# Nanobody substitutions at a surface of Arabidopsis BCAT1

The target was mitochondrial branched-chain-amino-acid aminotransferase 1 (BCAT1) from Arabidopsis thaliana. The site comprised helices bearing both charged and nonpolar side chains, together with a strand and neighboring loops.

Target sequence: KIWGFRMHGTKAAASVVEEHVSGAEREDEEYADVDWDNLGFSLVRTDFMFATKSCRDGNFEQGYLSRYGNIELNPAAGILNYGQGLIEGMKAYRGEDGRVLLFRPELNAMRMKIGAERMCMHSPSVHQFIEGVKQTVLANRRWVPPPGKGSLYLRPLLFGSGASLGVAAASEYTFLVFGSPVQNYFKEGTAALNLYVEEVIPRAYLGGTGGVKAISNYGPVLEVMRRAKSRGFSDVLYLDADTGKNIEEVSAANIFLVKGNTIVTPATSGTILGGITRKSIIEIALDLGYKVEERSVPVEELKEAEEVFCTGTAAGVASVGSITFKNTRTEYKVGDGIVTQQLRSILVGIQTGSIQDTKDWVLQIA

Starting nanobody: EVQLLESGGGEVQPGGSLRLSCAASGFTFSWYDINWYRQAPGKQREWVSTIYAGGTTKYAESVEGRFTISRDNAKNTLYLQMSSLRAEDTAVYYCAAGYQRSQVDHWGQGTLVTVKP

Modelled complex:
Amino acid sequence: KIWGFRMHGTKAAASVVEEHVSGAEREDEEYADVDWDNLGFSLVRTDFMFATKSCRDGNFEQGYLSRYGNIELNPAAGILNYGQGLIEGMKAYRGEDGRVLLFRPELNAMRMKIGAERMCMHSPSVHQFIEGVKQTVLANRRWVPPPGKGSLYLRPLLFGSGASLGVAAASEYTFLVFGSPVQNYFKEGTAALNLYVEEVIPRAYLGGTGGVKAISNYGPVLEVMRRAKSRGFSDVLYLDADTGKNIEEVSAANIFLVKGNTIVTPATSGTILGGITRKSIIEIALDLGYKVEERSVPVEELKEAEEVFCTGTAAGVASVGSITFKNTRTEYKVGDGIVTQQLRSILVGIQTGSIQDTKDWVLQIA
Amino acid sequence: EVQLLESGGGEVQPGGSLRLSCAASGFTFSWYDINWYRQAPGKQREWVSTIYAGGTTKYAESVEGRFTISRDNAKNTLYLQMSSLRAEDTAVYYCAAGYQRSQVDHWGQGTLVTVKP
């Protein structure tokens, strides 16, 4: 019986025996048997995953598809012992016209490369990354939700799979891509978020890994997020570690303030993840004639904002209804006819193909 | 290997104009945000302008209305058209490419612009 990416002996970090599927399954059905109206952001296993590994010289093999399944790792793998790993997050959309679209996939690939440099890892080339993602989406095409019912979330994953007991960079790296159909990232769905400002525990610090999408950044967030959620908040808003005076980002999303015709977001010099949705919203806002400021944002400035929203690939553009700092709750405009909704509508329109892509942001793969 | 090669610097009178170019090679130019930065003697390097991969432009307040950034993806070339030059525009101008505007991956060697008093 075959499973995982490759079934094999003790020398490989991960292994898969590829099963030929094209002749048997390509005409099964247009859509998987999924309740498309009740998707959240929980794992739904799909048919296939993509995998490859580094050669001795650091280059990655061509790679191939296998059935979705478990992987085998040496107990001394760098990811398991030293946290040497990176993730990406991206979505494939089905447009009303039947196209299957990726949004700015080169940026995910470049971000993984940048993160790999920070983590002393080899990474696939931008071309190899995008090709792996394309193969994953095409092989799982029936799992891409119908128009208006969500998206196929893709998890490119890069980790040190080579064994070592000493603190050292792994000798071998594995790159995987798998997907899951998703809808709402926050339990609130389309309802506005309520954030709590975390004053004690920073998300990141200068010299750390907060500016790259390292796996090790996310374990520490869990305790803080759990406490906030137990108190009825959606998530937390972090402050900078250096001064404790400036806002940075939410657990897994960037933050923006709207002040009249000016849109403000915290700048980064290594402590804030350079979000692809963040980057895209900045460009959209500038084209619309908003002034956009990327700078330090004192936490007290939250009282001056008319709107606040978060951005991330998983979350999209999510309105913030309130932020609680110490004992003060500040409320923000939400709903239709606000800047947040204007920006969200344009972004989603481009991603799904309902608005013309004048920026060459969309890659059609089907 | 990545190269960014600036040209077009020189001496100009106040109120004059100058056009800088930056030739790029060794990477997929159309995927990058490309920037101009400048550094006056004894001062920190400062951001001047960005043209994003999609063509959107942004300018520092000190140059807005006077400078125009553009790119030609077919020629892998970035431009900065400078008008109404002032003495305070005297600096070495650098071309810079990055994944994001604030995350510059590659720097050019610079080209000197001198605005005579």

All structures were modeled, and every statement about binding is a prediction from those models, not a measurement. Numbering is sequential along each chain and follows no antibody scheme.

In the starting complex, the nanobody's CDR1 lay against target Glu106 and Met110, and its Asp33 paired with target Lys279. CDR2 covered target Glu283, Leu286 and Asp287, while Tyr99 of CDR3 rested on target Leu107, Met110, Arg111 and Ile114. Each mutant was made from, and compared with, the parent sequence, meaning the best design up to that point.

1. Thr56→Glu, in CDR2, sharply decreased predicted affinity. The threonine had touched target Glu283, Leu286 and Asp287 and hydrogen-bonded to Asp287 and Lys359. The mutant could not be placed reliably, plausibly because a carboxylate was unwelcome beside two acidic residues.

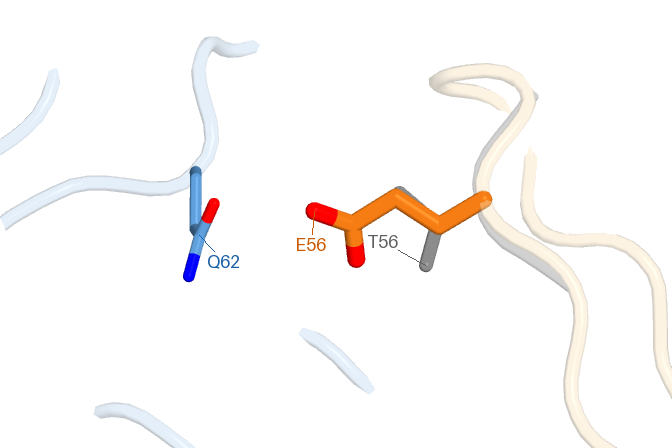
Thr56→Glu near target Gln62, with the old binder overlaid on the new pose, the old side chain gray, the new one orange and target residues blue. These views use one predicted model apiece and draw its polar contacts as dashes; the text goes by what most predictions agree on, which may be fewer bonds.

2. With Gln103→Lys, in CDR3, predicted affinity fell steeply. The glutamine had only grazed target Gly211, yet the mutant had no dependable binding mode. So slight a contact did not explain the loss.

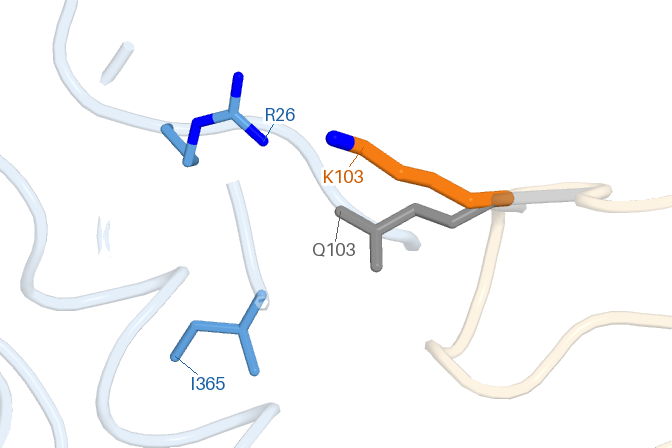
Gln103→Lys with target Arg26 and Ile365, the old binder overlaid on the new pose.

3. Thr56→Ser increased predicted affinity and was carried forward. Serine kept the hydrogen bonds to target Asp287 and Lys359 and added bonds to the side chain and backbone of Glu283. Binder Gly54 also bonded to that glutamate, and binder Tyr52 reached target Ile282 and Glu294. Removing a methyl group while keeping the hydroxyl may have let CDR2 settle better in this background.

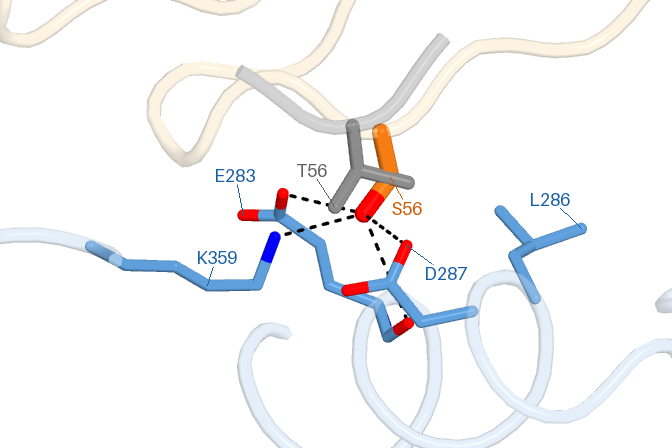
Thr56→Ser among target Glu283, Leu286, Asp287 and Lys359.

4. Gly54→Asn, in CDR2, brought a large decrease in predicted affinity. The glycine backbone had hydrogen-bonded to target Glu283 and Lys359, whereas the mutant's placement was uncertain. The turn probably depended on glycine's small size or conformational freedom.

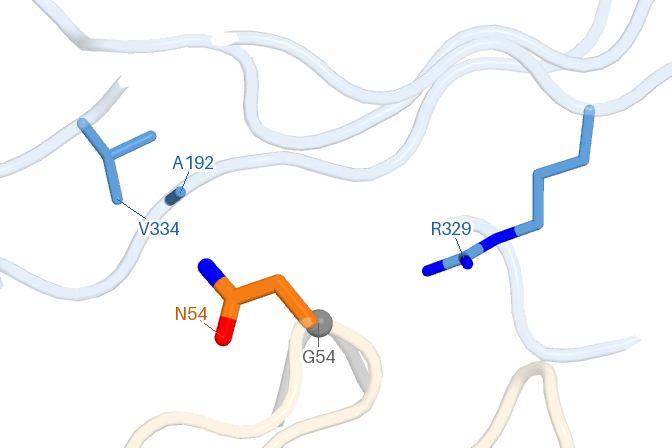
Gly54→Asn with target Ala192, Arg329 and Val334, the old binder overlaid on the new pose.

5. For Trp31→Lys, in CDR1, predicted affinity dropped markedly. Tryptophan had lain against target Glu106, Met110 and Val126. Lysine kept only Glu106 of these, adding a salt bridge and a hydrogen bond to target Asp360. The new ion pair apparently could not repay the lost nonpolar contact, and CDR2 also lost backbone bonds to target Glu283.

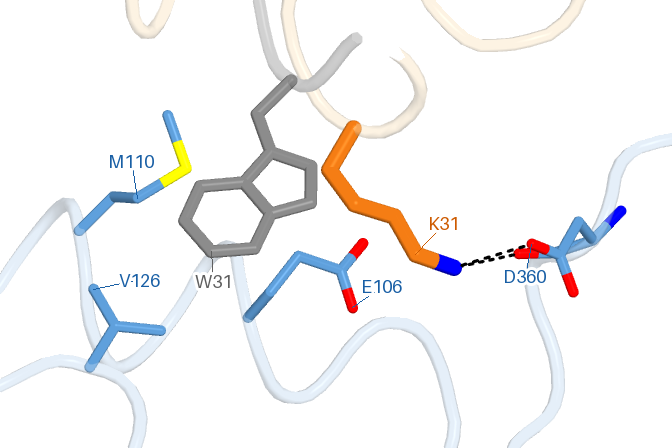
Trp31→Lys with target Glu106, Met110, Val126 and Asp360.

6. Gly55→Asn, in CDR2, left predicted affinity essentially unchanged, so glycine stayed. Both residues bonded to target Glu283 through their backbone, suggesting that this position, unlike its neighbor 54, had room for asparagine.

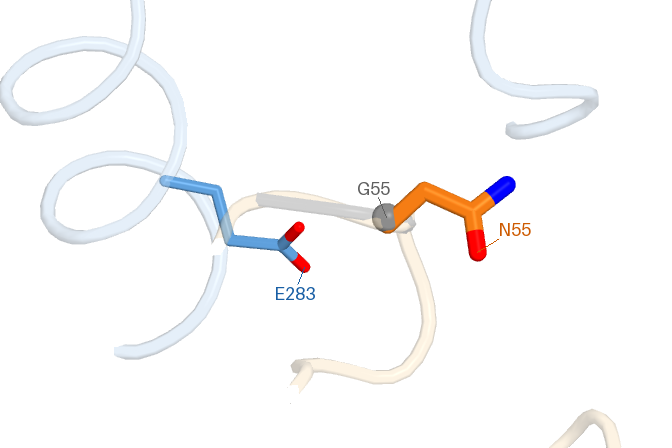
Gly55→Asn beside target Glu283.

7. Trp31→Val raised predicted affinity and entered the parent sequence. Valine held on to target Glu106 and Met110 and exchanged Val126 for Leu107. Meanwhile, binder Gln100 gained contacts with target Thr268 and Arg278. A compact nonpolar side chain seemed to fit this helix better than a bulky ring or a long cation.

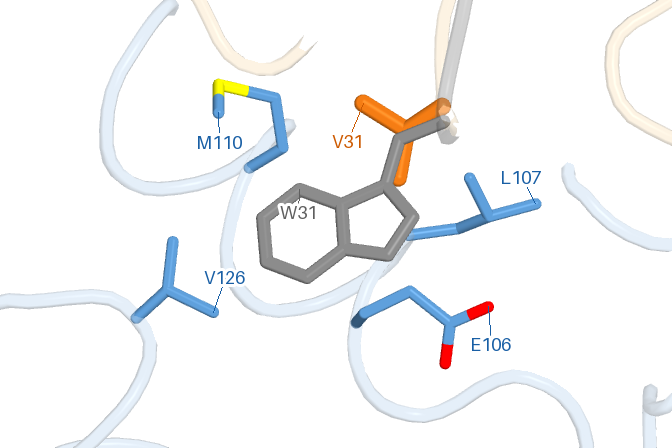
Trp31→Val with target Glu106, Leu107, Met110 and Val126.

8. Ser56→Thr made no appreciable difference to predicted affinity, and serine was retained. Threonine still hydrogen-bonded to target Glu283, Asp287 and Lys359, though not to the Glu283 backbone. Serine's earlier advantage thus appeared to depend on the background, which now included binder Val31.

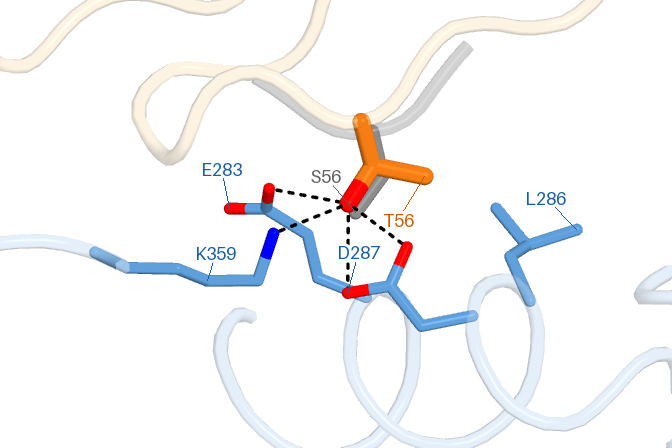
Ser56→Thr among target Glu283, Leu286, Asp287 and Lys359.

9. After Gln100→Trp, in CDR3, predicted affinity decreased. Glutamine had hydrogen-bonded to target Arg278 and the Gly274 backbone. The indole touched target Arg111, Gly274, Gly275 and Lys279 but made neither bond, and binder Val31 lost contact with target Glu106 and Met110. The added bulk may have shifted the nanobody.

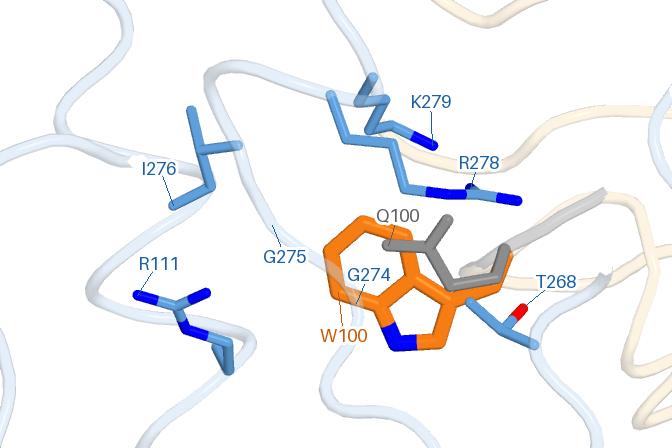
Gln100→Trp with target Arg111, Gly274, Gly275, Arg278 and Lys279.

10. Gln100→Ser held predicted affinity about level and was not kept. Serine only brushed target Thr268, Gly274 and Lys279, and binder Arg101 lost its salt bridge to target Glu294. Glutamine's hydrogen bonds had apparently contributed little, which pointed to size as tryptophan's problem.

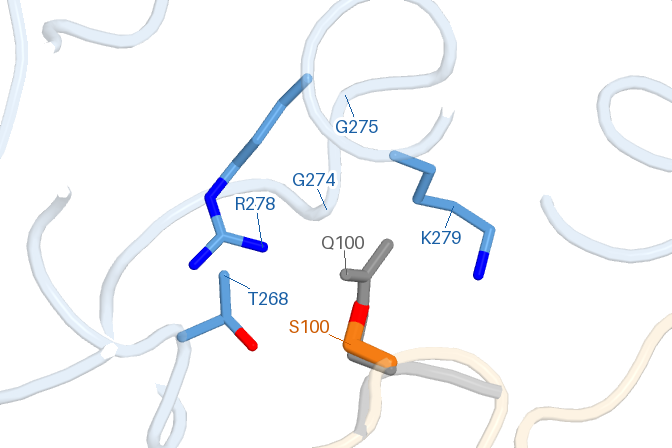
Gln100→Ser with target Thr268, Gly274, Arg278 and Lys279.

11. Gln100→Asp gave an increase in predicted affinity, and this mutant became the parent sequence. Aspartate gave up the bond to target Gly274, but hydrogen-bonded to Thr268 and formed a salt bridge with Arg278. These interactions presumably outweighed repulsion from nearby target Glu294.

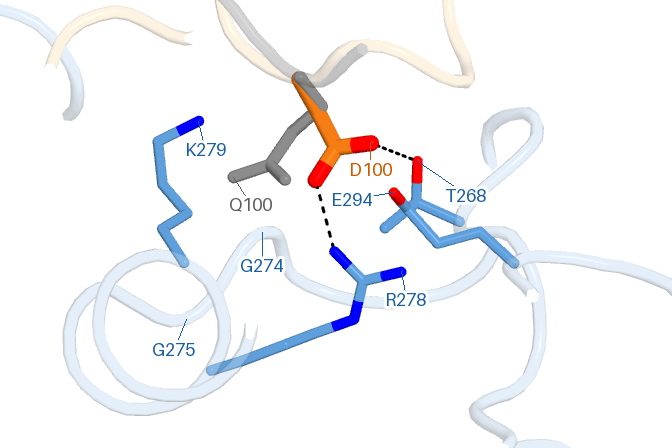
Gln100→Asp with target Thr268, Gly274, Arg278 and Glu294.

12. Val31→Ser/Asp100→Tyr greatly decreased predicted affinity. Serine scarcely reached target Glu106, Leu107 and Met110, where valine had nestled. Tyrosine bonded to the target Gly274 backbone but forfeited the Arg278 salt bridge, and binder Tyr32 and Tyr99 both lost packing. Either substitution, or both, could have been responsible.

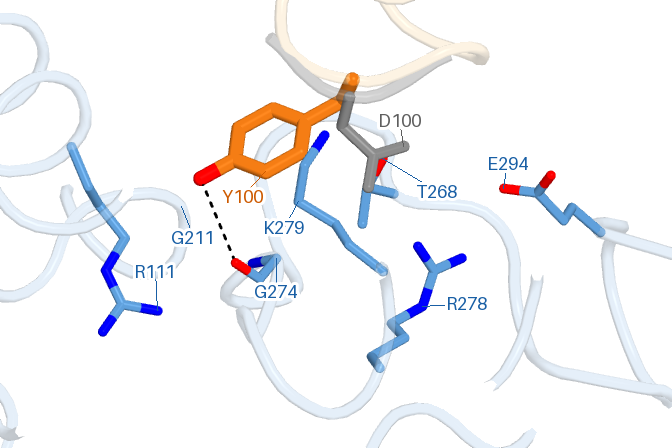
Asp100→Tyr with target Thr268, Gly274, Arg278 and Glu294.

13. With Ala53→Ser/Lys58→Asn/Ser102→Trp, predicted affinity increased slightly, and all three were carried forward. In CDR2, Ser53 hydrogen-bonded to target Arg104, which alanine had hardly reached, while Asn58 preserved the bond to the target Val292 backbone and added contact with Leu286. In CDR3, Trp102 traded serine's hydrogen bonds to target Thr268 for broader packing across Ala267, Ser269 and Glu294. The small gain could not be assigned to any one substitution.

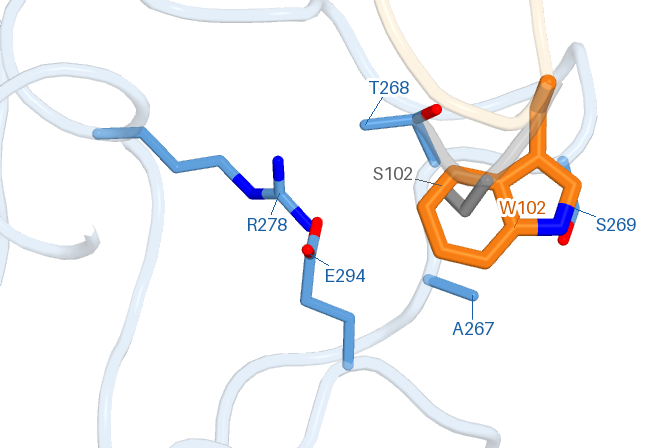
Ser102→Trp with target Ala267, Thr268, Ser269 and Glu294.

14. Val31→Ile/Tyr32→Gln, in CDR1, left predicted affinity about where it was, and the parent sequence stood. Isoleucine touched target Glu106 and Met110 as valine had, and glutamine replaced tyrosine against Met110. An aromatic ring at position 32 seemed dispensable, at least alongside isoleucine.

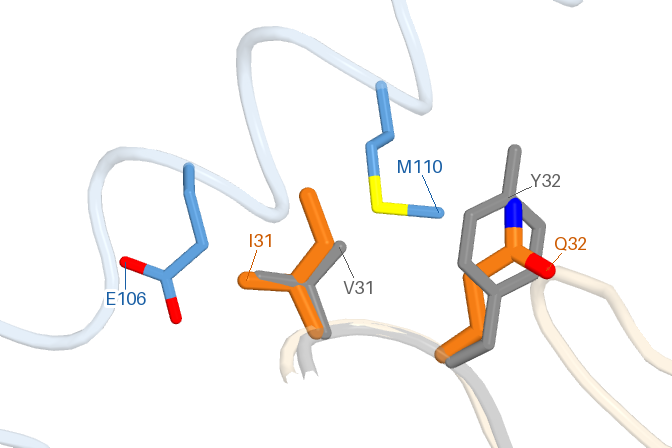
Val31→Ile/Tyr32→Gln beside target Glu106 and Met110.

15. Asp33→Trp/Ser56→Arg/Asn58→Lys sent predicted affinity far down, and no trustworthy pose emerged. The substitutions removed both the carboxylate paired with target Lys279 and the small hydroxyl side chain bonded to target Glu283, Asp287 and Lys359. Lysine at 58 had been accommodated earlier, making the other two changes likelier causes, although neither was tested alone.

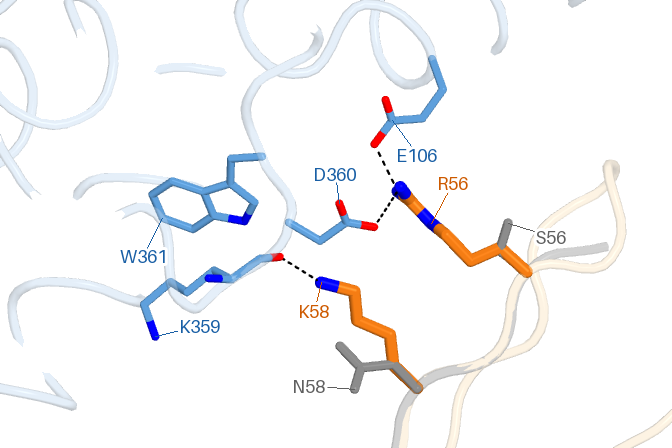
Ser56→Arg/Asn58→Lys with target Glu106, Lys359, Asp360 and Trp361, the old binder overlaid on the new pose.

16. Tyr52→Leu/Ser53→Asn, in CDR2, lowered predicted affinity. Tyrosine had spanned target Ile282, Glu283 and Leu286 and hydrogen-bonded to Glu294, whereas leucine touched only Glu283. Asparagine kept the bond to target Arg104 and added one to Trp361, but binder Val31 lost its packing. Losing the tyrosine was the more plausible cause, though the pair did not isolate it.

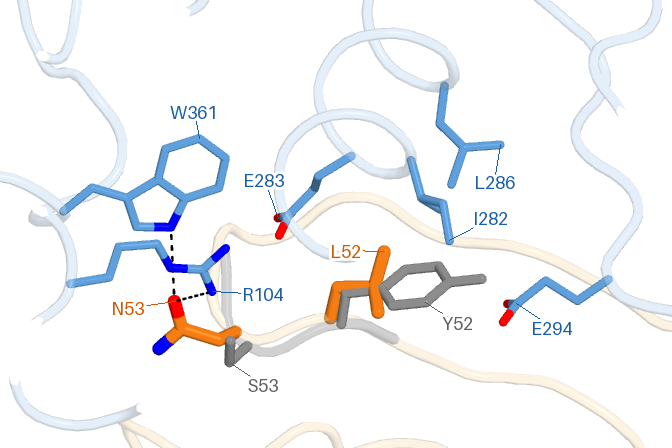
Tyr52→Leu/Ser53→Asn with target Arg104, Ile282, Glu283, Leu286, Glu294 and Trp361.

The best design was mutant 13, which carried Trp31→Val/Ala53→Ser/Thr56→Ser/Lys58→Asn/Gln100→Asp/Ser102→Trp relative to the start. Its interface was modeled with confidence, and its predicted affinity was far above that of the starting nanobody.

Final sequence: EVQLLESGGGEVQPGGSLRLSCAASGFTFSVYDINWYRQAPGKQREWVSTIYSGGSTNYAESVEGRFTISRDNAKNTLYLQMSSLRAEDTAVYYCAAGYDRWQVDHWGQGTLVTVKP

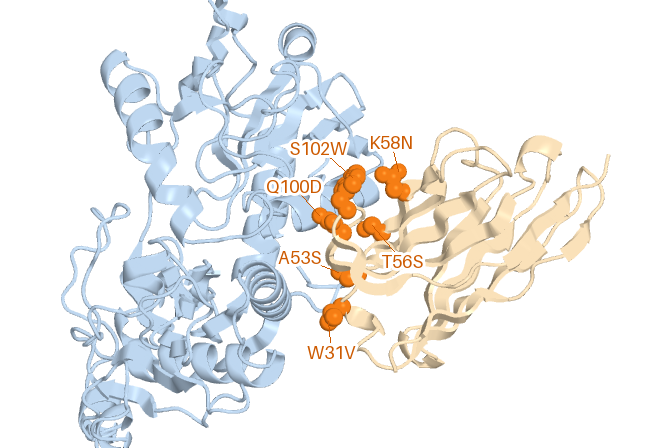
The final complex, with the target pale blue, the binder pale orange and side chains that differ from the start as orange spheres.

In CDR1, the predictions favored a compact nonpolar residue at 31, against target Glu106 and Met110. In CDR2, they favored glycine at 54 and serine or threonine at 56, bonding around target Glu283, and probably tyrosine at 52. In CDR3, aspartate did best at 100, near target Thr268 and Arg278, although only its Thr268 hydrogen bond remained in the final model. Binder Ser53, Asn58 and Trp102 were modestly favored as a group. Binder Asp33 paired with target Lys279 and binder Tyr99 covered the patch around target Met110, but neither was varied alone.

The predictions argued against lysine at binder positions 31 or 103, asparagine at 54, glutamate at 56 and tryptophan at 100. Arginine at 56, tryptophan at 33, serine at 31 and tyrosine at 100 were also suspect, though only on the evidence of combined substitutions.